Researcher: Which surface of the target does this binder cover? The target is sucrose-6-phosphate hydrolase from Enterobacterales, possibly just one domain, and the binder is a 65-residue minibinder.

Target: MKRNCTGQGNACDAPELDASRLEFELSAACAKLDFAGALHLTVDGNGLRLERASLQTGETLTRYWLGEVHHLRVLCDRSSVEIFINHGEGVMSSRYFPDQPARVRFEGASDITLRYWSLRGCMVE

Starting binder: SETLAYLRPFFLRALRRAKRYLGADGVRSTFEPFEDVVREDFPGEITDDELRELFEEVAAEVEAE

The predicted pose of the binder on its target:
Amino acid sequence: MKRNCTGQGNACDAPELDASRLEFELSAACAKLDFAGALHLTVDGNGLRLERASLQTGETLTRYWLGEVHHLRVLCDRSSVEIFINHGEGVMSSRYFPDQPARVRFEGASDITLRYWSLRGCMVE
Amino acid sequence: SETLAYLRPFFLRALRRAKRYLGADGVRSTFEPFEDVVREDFPGEITDDELRELFEEVAAEVEAE
């Protein structure tokens, strides 16, 4: 059985979510998302930036999607994230390697619309 | 190889998500993100041909579902 939860608000009211089996969508002009301190997403006027540490060197790996971001759909678990930008205009897939429980925190955003789905078992399959 | 064995279920999950959210036409357009994953996390462990072959195999499987 699948369960769906919908919330709306600004960043200071957004819940910290368990990212271990999570799907959410976000509409915001500016936002920062922190996945267990190990992966960071930044939405601003230039686009979407994804940052995480390299397994090989420890240095920050950065990916960009350049363009105006209107909508993100994110699917994630304890070690991976898929991001669909503007309903498919851009796509990112990444691994991340938290040394703490996999949670996503929303920060630095105002006037956000957030919908999220608590997933059970194999729902994301 | 061990890398290919790891990548296959990762690709399956990601491409099923792409099909569900973008439709069948979106599946094959998502190759670049997997190039990025391999380049970042498995440098030098598989060839470009092995990566393309795995992607094509999994994409075809997902499209047929």

Modeller: It covers a face made mostly of strands. Binder helix 1 runs past the target's R95, D77, E82 and F84, while helix 2 lies over V91 to S93 and reaches R52, R63 and R95 with acidic side chains. All structures and binding outcomes here are computed, not measured. Each design is compared with the parent, the best so far.

Researcher: Y6->F with R13->K: good idea or bad idea?

Modeller: Good idea; predicted affinity rises. Binder position 6 gives up its hydrogen bond to the target's R95, but the ring still rests there. K13 keeps the salt bridge to target D77 and adds a hydrogen bond to S80. Either substitution could be responsible, and both pass into the parent.

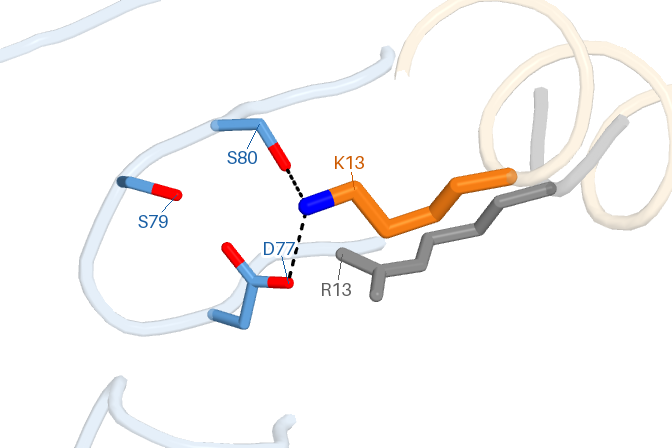
R13->K near target D77, S79 and S80, with the old side chain gray, the new one orange and target residues blue. Throughout, dashed lines are the polar contacts of just the one model drawn; the text goes by what most predictions agree on, which may be fewer bonds.

Researcher: How does L22->F with F42->L compare with the parent?

Modeller: It probably underperforms by a wide margin, and no reliable complex emerges. In the parent, L22 sits against target F84 and F42 grazes R95. Without a trustworthy structure, I can't separate their effects.

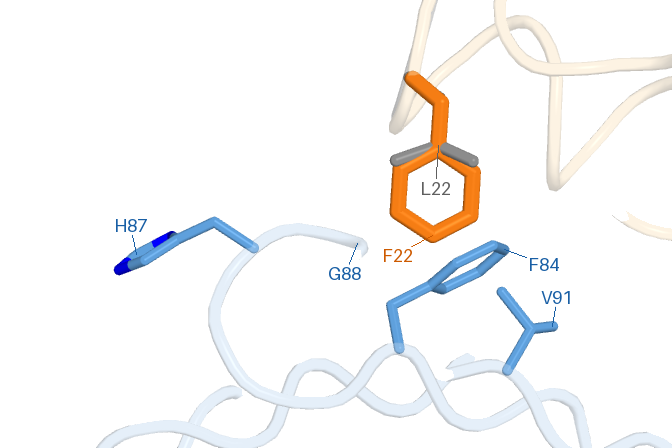
L22->F overlaid on the parent's pose, near target F84, H87, G88 and V91.

Researcher: Is binding lost with F10->Y and G26->R?

Modeller: No, a gain is predicted. Y10 still leans on target R95, and now hydrogen-bonds to S93 and the S94 backbone. R26, in a binder loop, reaches the backbone of target G88, where glycine had no lasting contact. Both add polar links that may help, and both are carried forward.

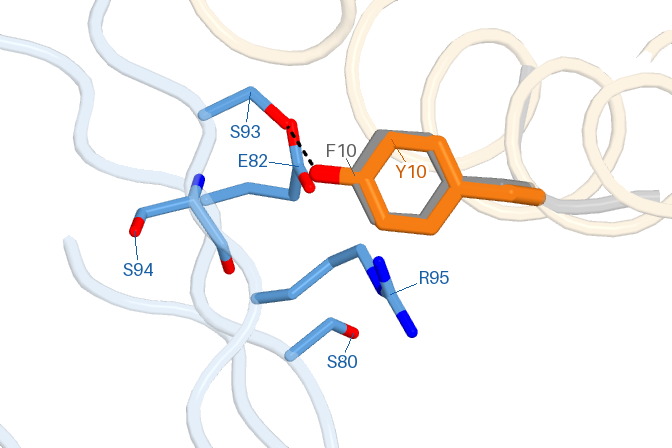
F10->Y with target S80, E82, S93, S94 and R95.

Researcher: What's the outcome of F6->M with A18->D?

Modeller: A large predicted reduction, with no dependable pose. The parent's F6 rests on target R95 and its A18 on F84. A carboxylate against that hydrophobic ring could be costly, though losing the aromatic at position 6 may also matter.

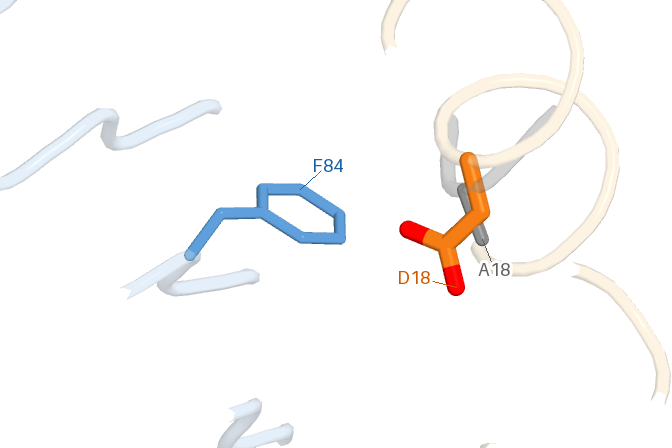
A18->D overlaid on the parent's pose, beside target F84.

Researcher: True or false: F34->L would boost affinity.

Modeller: True, computed affinity goes up, and this becomes the parent. Either side chain only brushes target S93, and binder Y10 loses its hydrogen bond to that serine, so the contacts don't explain the gain.

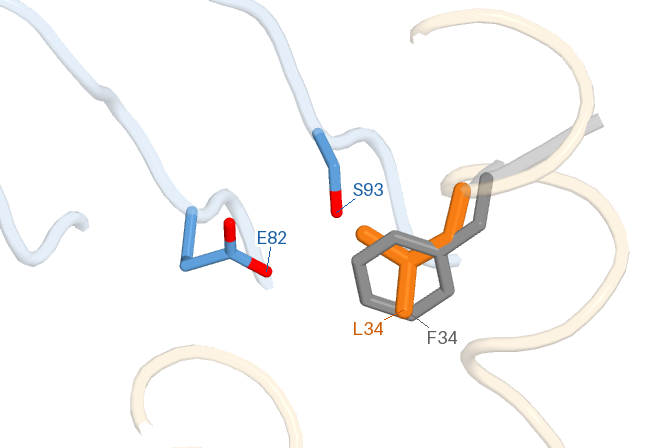
F34->L near target E82 and S93.

Researcher: Would A14->S with D41->A hurt the binder's grip?

Modeller: Yes, it is predicted to weaken severely, leaving the placement uncertain. The parent's A14 sits against target E82, and D41 forms salt bridges with R52 and R95. Removing the charge between those arginines is a plausible cause, but the serine can't be cleared.

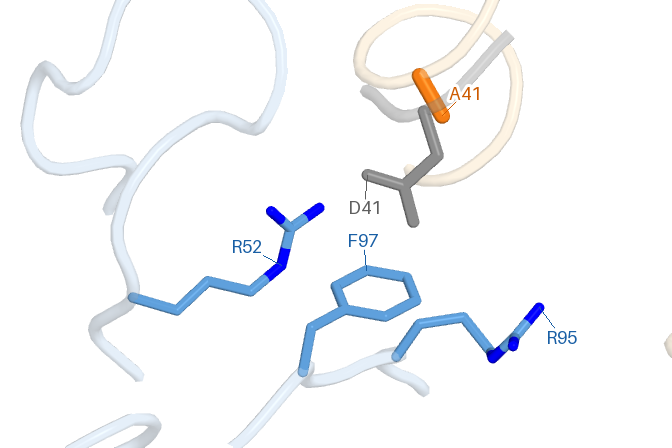
D41->A with target R52, R95 and F97.

Researcher: Is K13->L a good idea or a bad one?

Modeller: Neither, really; predicted binding holds steady. Leucine only skims target D77 and S80, losing lysine's salt bridge and hydrogen bond, and binder Y10 loses its contacts with S80 and the S94 backbone. Those links appear dispensable here. The parent keeps K13.

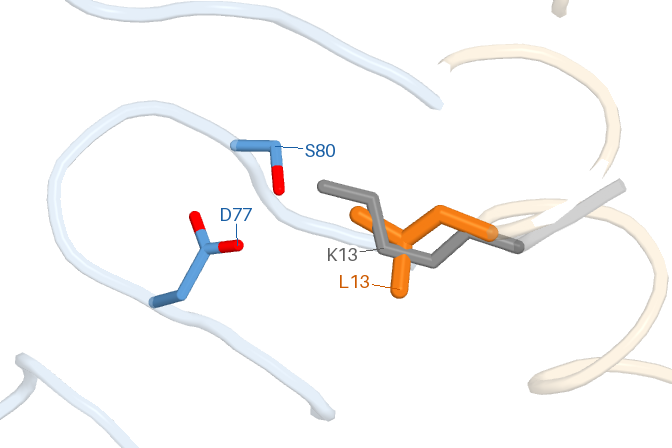
K13->L beside target D77 and S80.

Researcher: How does R17->Y measure up?

Modeller: It probably falls far below the parent, with no credible docking. In the parent, R17 lies along target L75 and E82, pairs with D77 and hydrogen-bonds to S80. A rigid, neutral ring presumably can't replace a flexible, positive chain on this acidic patch.

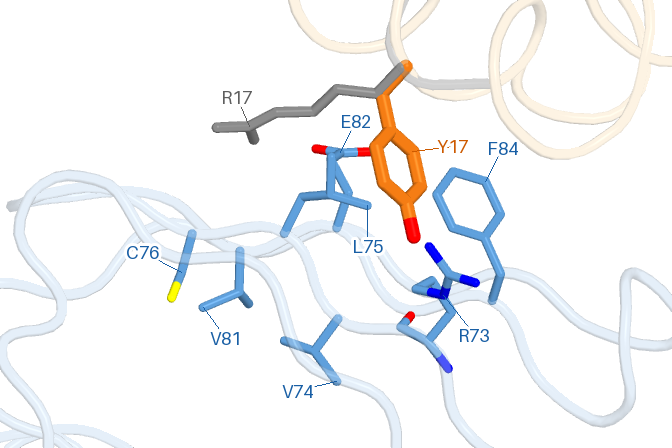
R17->Y overlaid on the parent's pose, among target R73, L75, E82, F84 and their neighbours.

Researcher: Do R26->K and T30->Q cost any binding?

Modeller: No, it's preserved in the prediction. K26 drops the hydrogen bond to target G88, and Q30 grazes V91 as threonine did. Elsewhere, binder Y10 regains its bond to target S93 while P33 loses contact with it. The G88 link seems optional, and the parent stays.

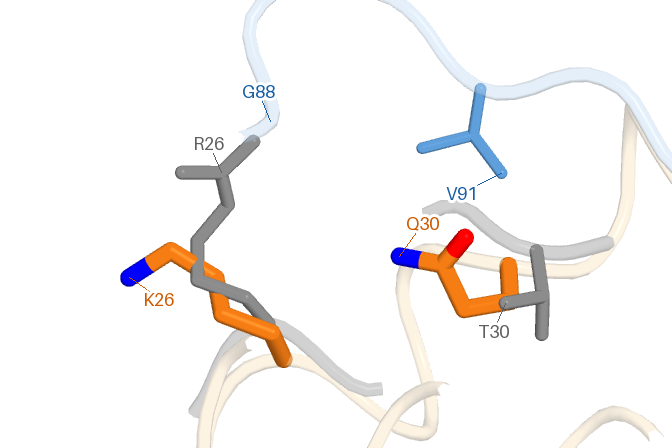
R26->K and T30->Q with target G88 and V91.

Researcher: What comes of R17->T with Y21->F?

Modeller: A steep reduction in predicted binding, and no convincing complex. Threonine lacks the reach and charge that R17 brings to target D77 and S80. Phenylalanine keeps the ring that Y21 lays on R73 and F84, so I suspect position 17, without proof.

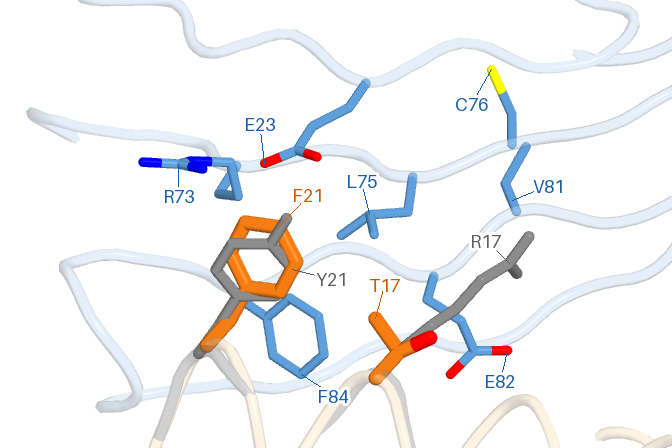
R17->T and Y21->F overlaid on the parent's pose, near target R73, L75, E82 and F84.

Researcher: True or false: A14->H with T30->Y would raise affinity.

Modeller: False; modelled affinity goes down sharply. Both new side chains hydrogen-bond to target E82, and Y30 packs against V91. Binder R17 gains a salt bridge to E82 but loses its bond to S80, and Y10 trades S80 and S94 for S93. The added bulk may disturb the fit more than the new bonds repay.

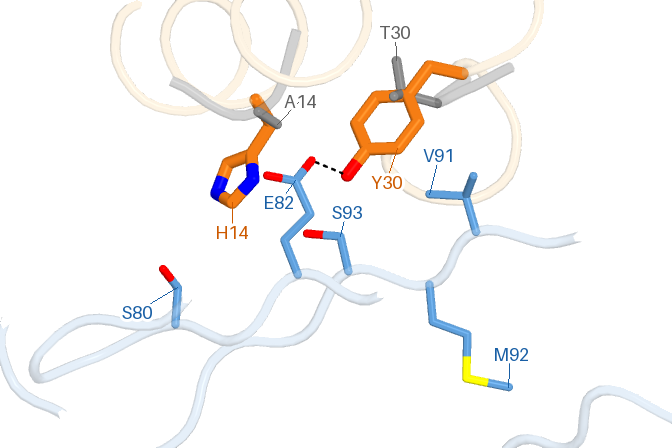
A14->H and T30->Y with target S80, E82, V91, M92 and S93.

Researcher: Would V37->I loosen the grip?

Modeller: Yes, weaker binding is expected. Valine lies against target S93 and R95, and isoleucine touches S94 as well. More contact doesn't help, perhaps because the extra carbon crowds helix 2 against the strand.

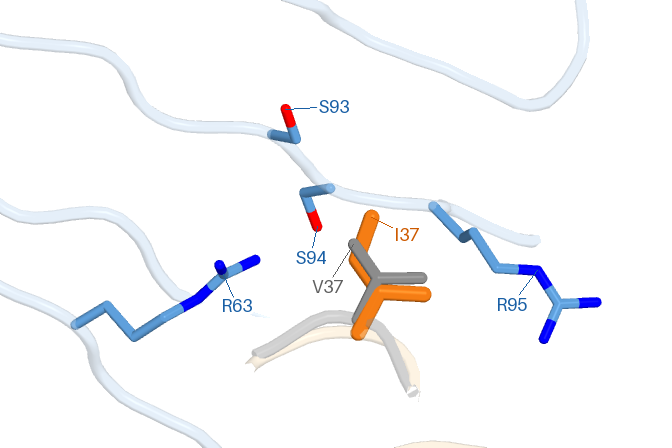
V37->I with target R63, S93, S94 and R95.

Researcher: Good or bad for binding: R17->V with F42->K?

Modeller: Bad; predicted binding drops. V17 touches target L75, E82 and F84, but loses the polar links to D77 and S80. K42 leaves target R95, possibly repelled by its like charge. Binder A14 and P33 also lose contact with E82 and S93, respectively. Either substitution could contribute.

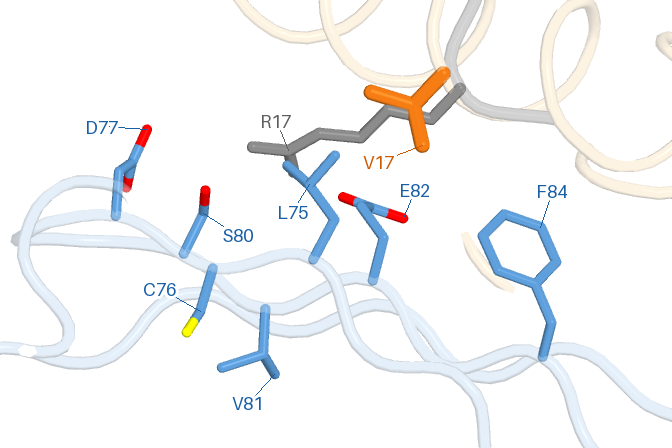
R17->V among target L75, D77, S80, E82 and F84.

Researcher: Where does P33->E with P43->R stand against the parent?

Modeller: Probably far behind, and its pose is unresolved. The parent's P33 nestles against target V91, M92 and S93, and P43 meets Q56. Replacing compact, rigid prolines with long charged chains could spoil the packing or the binder's own shape.

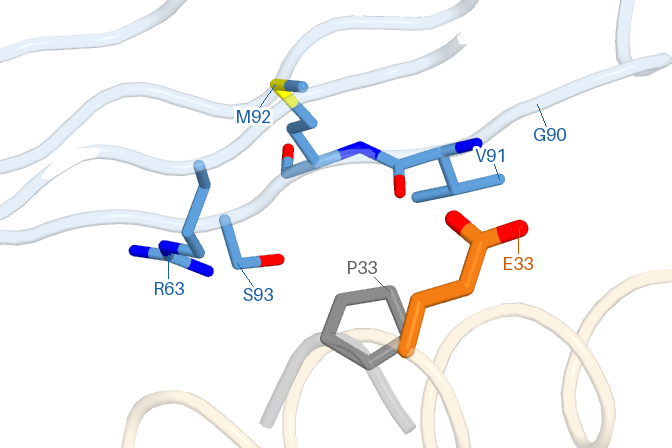
P33->E overlaid on the parent's pose, near target R63, V91, M92 and S93.

Researcher: Is binding lost with L22->F alone?

Modeller: Yes, it declines in the prediction. The ring keeps leucine's contacts with target F84 and G88 and adds V91, but may be too bulky for the spot. The earlier pairing with F42->L fared worse still, although on a different parent.

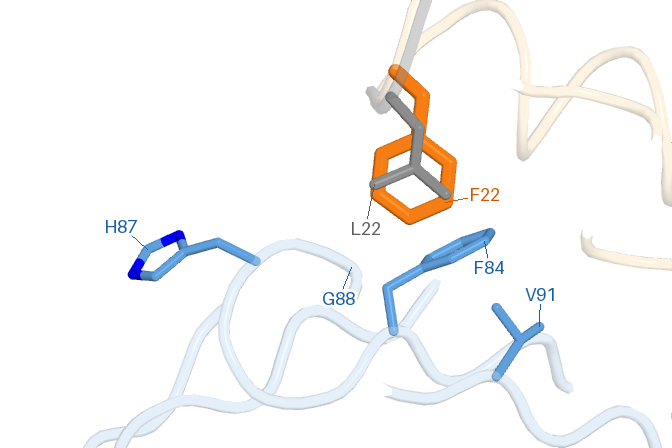
L22->F with target F84, H87, G88 and V91.

Researcher: What's the result of Y21->S with D36->Y?

Modeller: A major predicted reduction, with no trustworthy arrangement. Serine removes the ring covering target R73 and F84, and tyrosine removes the charge that pairs with target R63. Either loss might account for it.

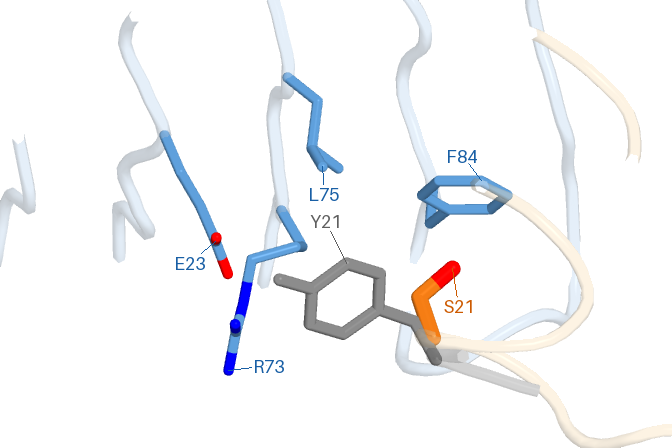
Y21->S overlaid on the parent's pose, near target E23, R73, L75 and F84.

Researcher: True or false: F6->Y with Y21->F would strengthen binding.

Modeller: False; computed affinity stays level, and the parent is unchanged. Y6 restores the hydrogen bond to target R95, while F21 covers R73 and F84 as tyrosine did. Neither hydroxyl seems decisive, which also points toward R17->T as the trouble in its pairing with Y21->F.

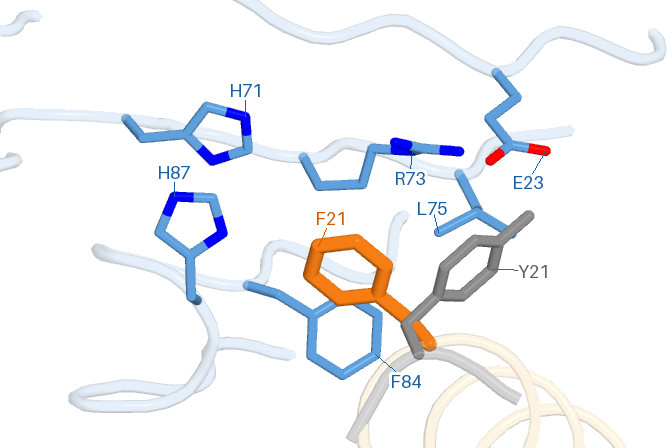
Y21->F with target R73, L75, F84 and H87.

Researcher: Would A14->K hurt the grip?

Modeller: Yes, it is predicted to weaken greatly. Lysine touches target E82, as alanine did, and hydrogen-bonds to S80. But binder K13 and R17 lose their bonds to S80, and Y10 its bond to the S94 backbone. A long side chain here seems to displace its neighbours, even with a charge that suits E82.

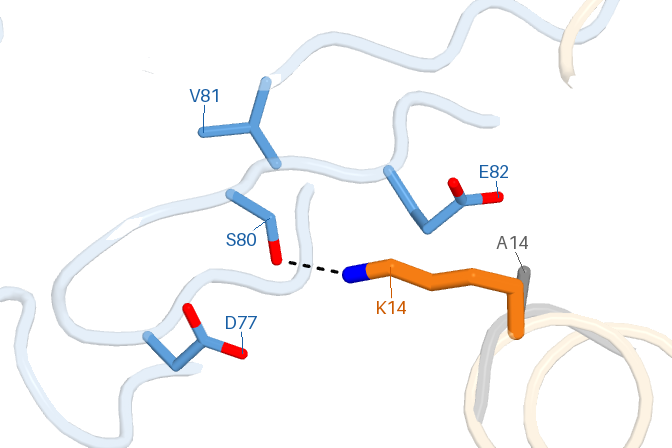
A14->K with target D77, S80, V81 and E82.

Researcher: Which design is best overall, and what does this target want?

Modeller: The best carries Y6->F, F10->Y, R13->K, G26->R and F34->L. It has a confidently modelled interface and is predicted to bind far better than the start.

Final binder: SETLAFLRPYFLKALRRAKRYLGADRVRSTFEPLEDVVREDFPGEITDDELRELFEEVAAEVEAE

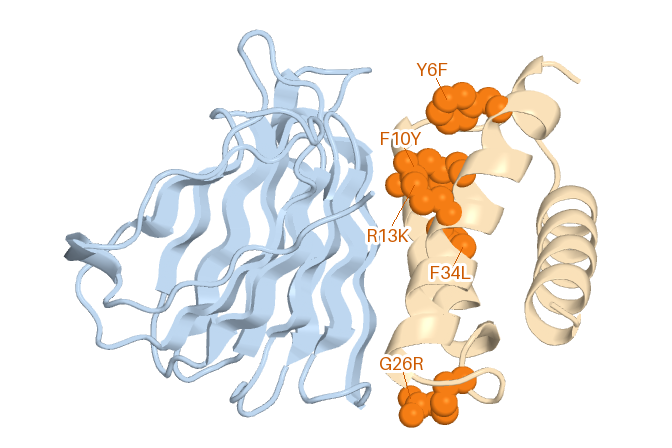
The final complex, with the target pale blue, the binder pale orange and side chains that differ from the start as orange spheres.

Modeller: On helix 1, the predictions favor arginine at 17 for the target's D77 and S80, and alanine at 14 against E82. They favor aromatic rings at 6 and 10 by target R95, and A18, an aromatic at 21 and L22 around target F84. On helix 2, they favor V37 against target S93 and R95, and leucine at 34 for reasons that remain unclear.

The binder's acidic D36, E40 and D41 face the target's R52, R63 and R95, and P33 lies on V91 to S93. These look worth keeping, though E40 is untested and the others change only in pairs. Positions 13 and 26 appear more forgiving.

The predictions disfavor larger side chains at 14, 22 and 37, replacing R17, and probably an acid beside target F84. On this surface, a close fit seems to matter more than extra contacts.